# Variants of a minibinder against a putative Fe-S cluster protein

The target is a putative Fe-S cluster protein from bacteria.

Target sequence: MALSVVDLYRDILPKTNCGECGHPTCIAFAGQVVADGLSLSECPYLSSETVERCSIELEEQYAKGKWTRRDMAEDALAWARERASSMDPATFQARLGGELVMDRDVPVFHLPYFTDTLLIRELAITTREGLALTRWEQVFILNHLAQGGTRRPTGRWKGFIELPNTTSKIKNMVDSVEEPIARAFSDNLLLLKERALDQGGTVETENAGSADIAFLFSPFPRVPVILLFWDADMEEGFEAKAKLMFDETVTDHLDIESVVFLGEELASRLVEPKPQQL

Starting binder sequence: MRALFKFFDYYELENDEQEENLLDMVAEIERIIEESGNYGEGPISFSQIFELAKKHGVKLKKIVR

The two are predicted to dock like this:
């Protein structure tokens, strides 16, 4: 039986609109819980018994896609296209990097993207290599066109949790990006290196911290990403671990959801490379 | 759904006495979203939410930050 926004607001939440969960109203919080899988425990005024009982149902309905069906991708794509359509193509090069080229009076924006180049004509996106883009790729590319600012990366690297407004997406970054990478390359660091190089990554030494190996990727010119990897240590009982680092300016270029989508795409390229890229 | 809770990041109930009207309004929004099959931001706009607020007798005030 599904828990709706009305059910949570009416029967579970305190209705104080205190803002301590990061949302100004309890009903906005309820919506985030239902639609995005935000933990109900982010409200500090609920008993652990209530949170545990409701979370079982919320996790189950979220996994079944009751409120997050695949139609969300088509809806997100339409919205991203509407946002991007308000932007003057003449601004793209200064804001995003890349190159604006005129083809008979029609601007075509060439934007480096991983190991390929996007060709953007009147918001129709193709790639120079002819590979198909997923709907989620198209979403975060269009959002980048709409949101991207003029700041260049500063070289000040942040973990995802250190970026603003990430609380509701930390689990997604771990479960859908970092953990899959760690699992795929546990005890196989050489394969990780091969895959990272194939995807245009370079070995990163200066900003590697304590990682066993690190890679720098440039999915977009103004959105560099570092992958940190610690291999499993069977003698100490430590599992493999992966972490993404972002330039502090990343939120000038992508909203937090699009940062997660970009991370998911990077993970997918490393774990299951697209056949057409061979 | 995202449009729904995004809206309530900016607007809240003017008077707590209207809570049942608010719940009726939100229930209608949930039904519209469910019937459309689109749970993203696109299936319902802010102007449609304002019209539903008027229909349900929900008075809203802008959240000041």

All structures and mutation effects described here come from computational prediction, and none is measured.

1. The first variant changes R to P at position 2, in the binder's first helix, where the arginine forms a salt bridge with target D36. The modelled interaction stays about the same. The binder shifts and the proline makes no lasting contact, so this salt bridge seems dispensable. The starting sequence remains the working design.

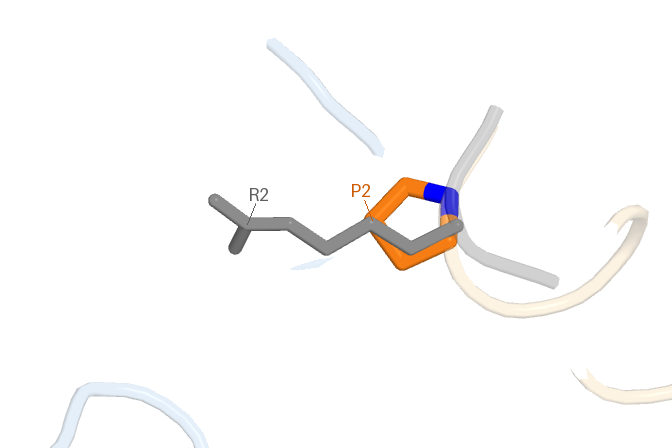
R to P at position 2, with the old side chain gray and the new one orange; target residues, blue in other close-ups, are too distant to appear. These views use one predicted model apiece and draw its polar contacts as dashes; the description keeps to bonds found in a majority of the models.

2. Binder E30, in the second helix, rests on target V5 and hydrogen bonds to the backbone of V5 and V6. Mutating E to Q at position 30 makes little difference to the predicted interaction and is not kept. Q30 loses those contacts, but in the shifted pose binder K6 pairs with target E272 and binder P43 meets target D175, which may compensate.

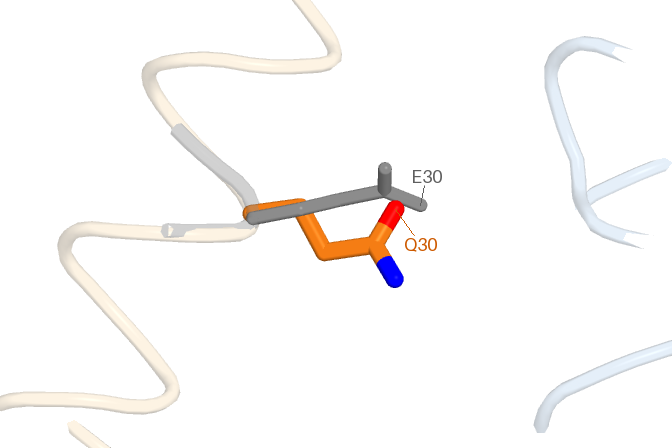
E to Q at position 30, with no target residue near enough to draw.

3. Next comes F to E at position 8, where the first-helix ring lies against target I27 and A28 and the backbone hydrogen bonds to target T25. The modelled interaction gets weaker, so F8 stays. The variant cannot be placed reliably, leaving its contacts unknown, but a carboxylate is probably a poor substitute for a ring on this nonpolar patch.

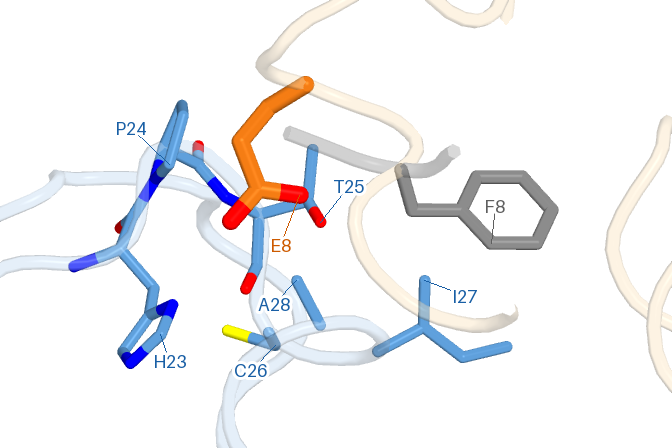
F to E at position 8, overlaid on the earlier pose beside target H23 through A28.

4. The mutation N to T at position 38 alters a binder loop residue with no stable target partner. Predicted strength is essentially unchanged, and N38 is retained. Threonine finds no partner either, which likely explains the indifference, although the pose moves and binder M1 leaves target W67.

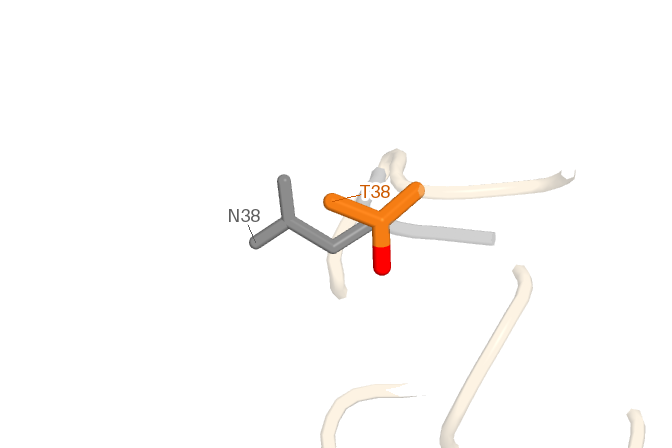
N to T at position 38, with no target residue within drawing range.

5. In the second helix, binder E19 leans on target Y9 and K15 and forms a salt bridge with the lysine. With E to N at position 19, the modelled interaction holds level, and the mutation is set aside. The shorter, neutral asparagine gives up K15 but stays against Y9 and hydrogen bonds to it, apparently an even trade.

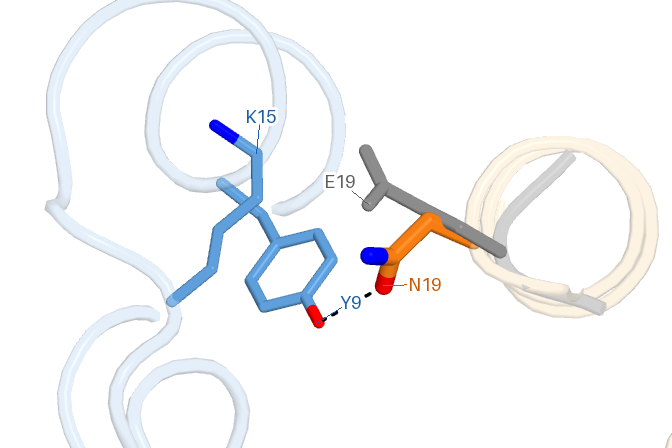
E to N at position 19, with target Y9 and K15.

6. This variant changes F to Y at position 5, a first-helix site touching target G31, Q32 and A35. The modelled interaction gets stronger, and this becomes the working design. In an adjusted pose, tyrosine keeps those contacts, adds target H23, A28 and D36, and hydrogen bonds to D36. The likely advantage is that the ring preserves the packing while its hydroxyl engages a polar neighbour.

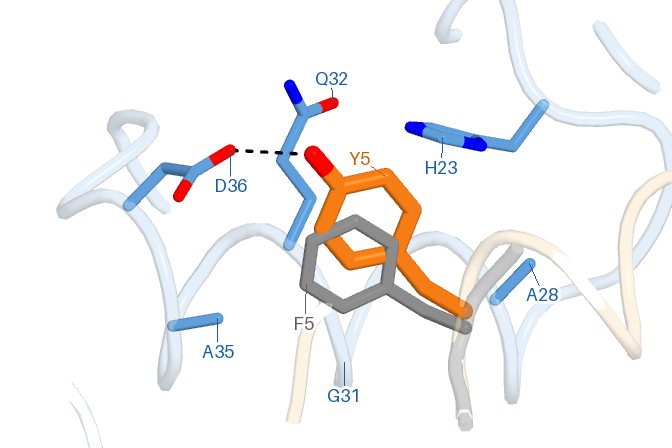
F to Y at position 5, among target H23, A28, G31, Q32, A35 and D36.

7. Binder V26, in the second helix, sits against the nonpolar target residues V5, V6 and I27. Changing V to L at position 26 leaves the predicted interaction much as it is, so valine stays. The longer leucine touches only I27. As the pose shifts, binder E30 gains contacts with target S4 and V6 while binder Y5 and D9 lose some of theirs, and these effects may cancel.

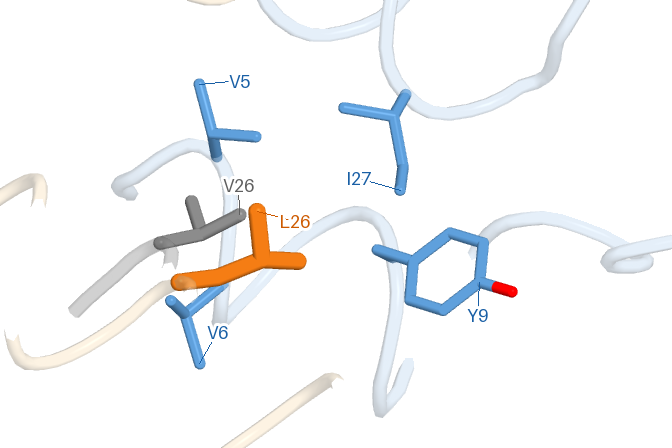
V to L at position 26, with target V5, V6, Y9 and I27.

8. The mutation E to Q at position 12 falls in the binder's first strand, where the glutamate only grazes target N17 and T25. No appreciable change in modelled strength follows, and E12 remains. Glutamine brushes the same pair, suggesting that the charge matters little here.

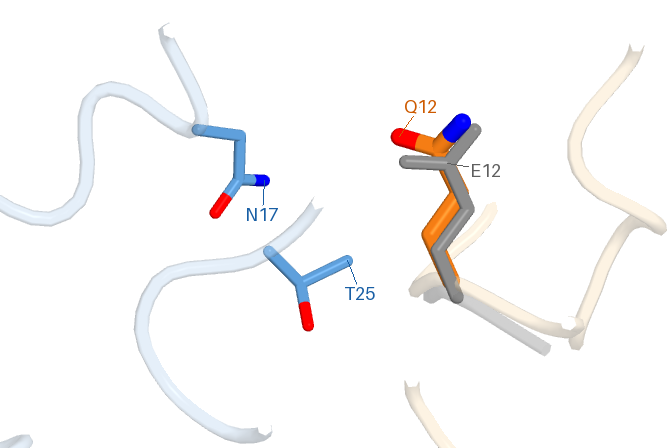
E to Q at position 12, near target N17 and T25.

9. Binder Y39 lies in a loop, in glancing contact with target R70. After mutation of Y to H at position 39, the modelled interaction is about as strong as before, and the working design stands. Histidine skims target W67 instead, and neither ring seems engaged enough to contribute much.

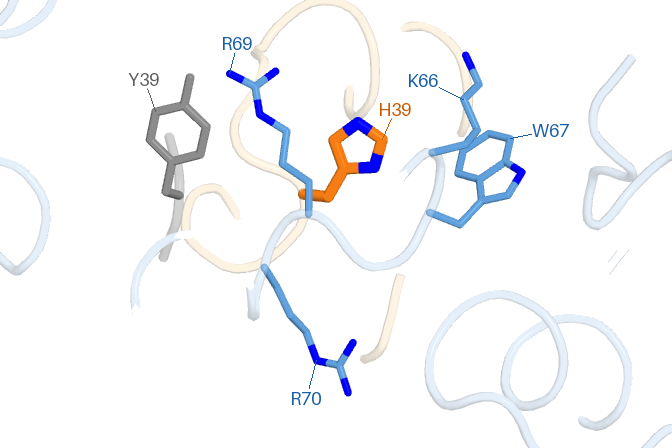
Y to H at position 39, with target K66, W67, R69 and R70.

10. Back in the first helix, L to F at position 4 replaces a leucine nestled against target V5. This weakens the modelled interaction, and leucine is kept. Phenylalanine hardly reaches V5, and the shifted binder loses the contacts of its M1 with target A35 and its Y5 with target H23. The larger, rigid ring probably fits poorly and unsettles its neighbours.

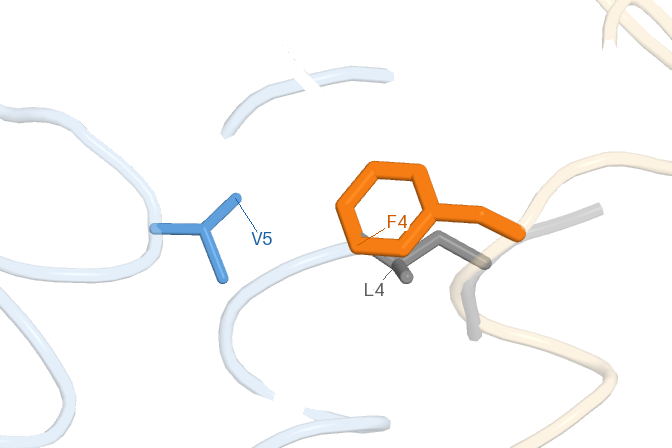
L to F at position 4, beside target V5.

11. Binder E34, in the second helix, forms a salt bridge with target K66. Mutating E to V at position 34 has little net effect on predicted strength and is not carried forward. Valine settles against target W67, so nonpolar packing plausibly makes up for the lost charge pair.

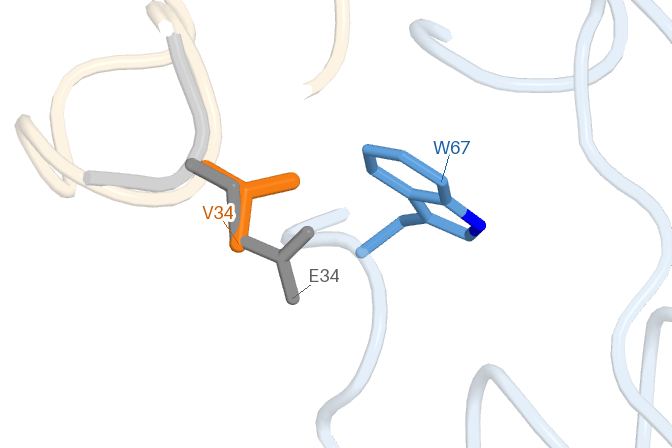
E to V at position 34, beside target W67.

12. The mutation E to Y at position 30 revisits the glutamate that touches target V5 and hydrogen bonds to the backbone of V5 and V6. The modelled interaction comes out weaker, so E30 stays. Tyrosine still touches V5 but lacks the hydrogen bonds, and binder L4 and V26 both lose their hold on that valine. Since glutamine also gives up those bonds without penalty, albeit in the starting sequence, the likelier culprit is the ring's bulk disturbing the surrounding packing.

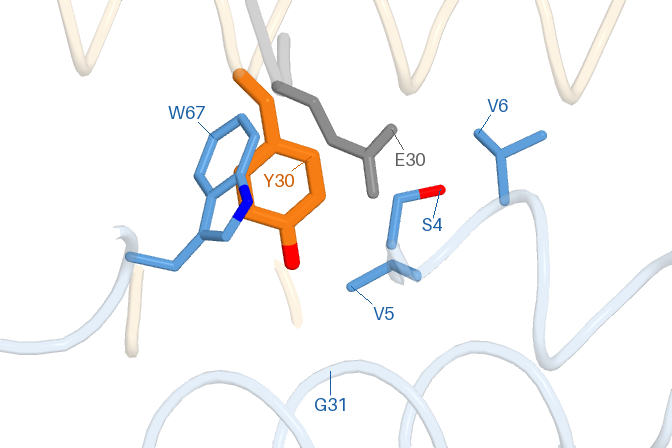
E to Y at position 30, with target S4, V5, V6, G31 and W67.

13. In the third helix, S to D at position 47 replaces a serine with no persistent target contact. The result is a stronger modelled interaction, and D47 joins Y5 in the working design. Local contacts do not explain this, since the aspartate lies near the similarly charged target D175. The gain may come from the altered pose, in which binder M1 meets target V5 and binder R2 leaves target D36 to lie on F261 and form a salt bridge with E264.

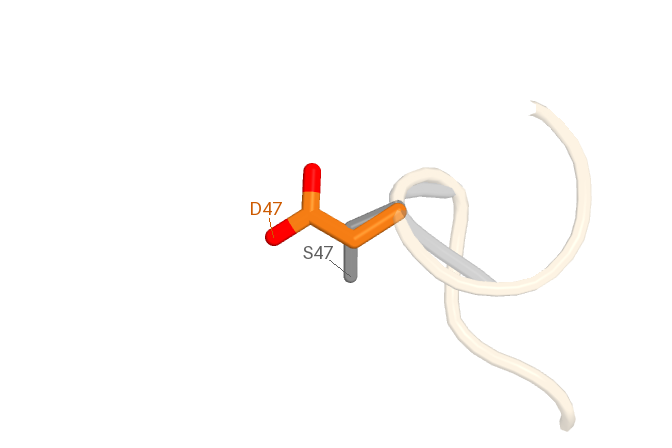
S to D at position 47, with no target residue close enough to show.

14. Binder K62, in the second strand, lies along target R183 and hydrogen bonds to its backbone. With K to Q at position 62, the modelled interaction strengthens, and the mutation is kept. Glutamine lacks that bond but touches both R183 and A184. Elsewhere, binder Y10 gains target S176, binder D9 moves away from the like charge of target E272, and binder Y11 loses a hydrogen bond to R183. Reduced repulsion, both beside the arginine and at D9, is a plausible reason for the gain.

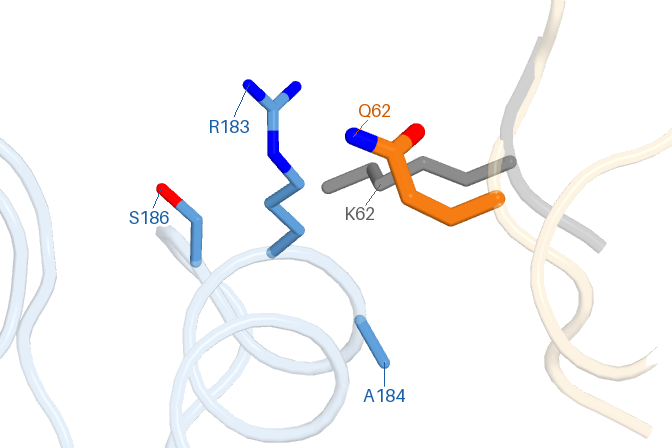
K to Q at position 62, with target R183, A184 and S186.

The best design is variant 14, which combines F to Y at position 5, S to D at position 47 and K to Q at position 62. Its interface is confidently predicted, and its modelled interaction is far stronger than that of the starting binder.

Final binder sequence: MRALYKFFDYYELENDEQEENLLDMVAEIERIIEESGNYGEGPISFDQIFELAKKHGVKLKQIVR

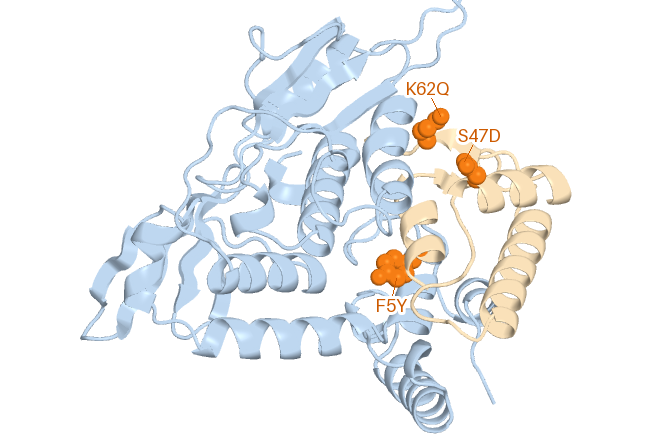
The final complex, with the target pale blue, the binder pale orange and the side chains that differ from the start as orange spheres.

Against this target, the predictions favor a first helix bearing two aromatic anchors: a tyrosine at position 5 that packs around target G31 to A35 and hydrogen bonds to D36 and W136, and a phenylalanine at position 8 over target I27 and A28. From the second helix, binder L23, V26 and E30 cover the region around target V5 and V6, with leucine tolerated at position 26 and glutamine at 30.

The predictions also favor neutral glutamine over lysine at position 62, beside target R183, and aspartate over serine at position 47, which in the final model pairs with target K171 despite the nearby D175. Binder R2 pairs with target E264 in that model, so its dispensability in the starting pose may not carry over. Binder positions 12, 19, 34, 38 and 39 accept the substitutions tried with little predicted effect. The changes to avoid are a negative charge at position 8 and bulky rings at positions 4 and 30, next to target V5.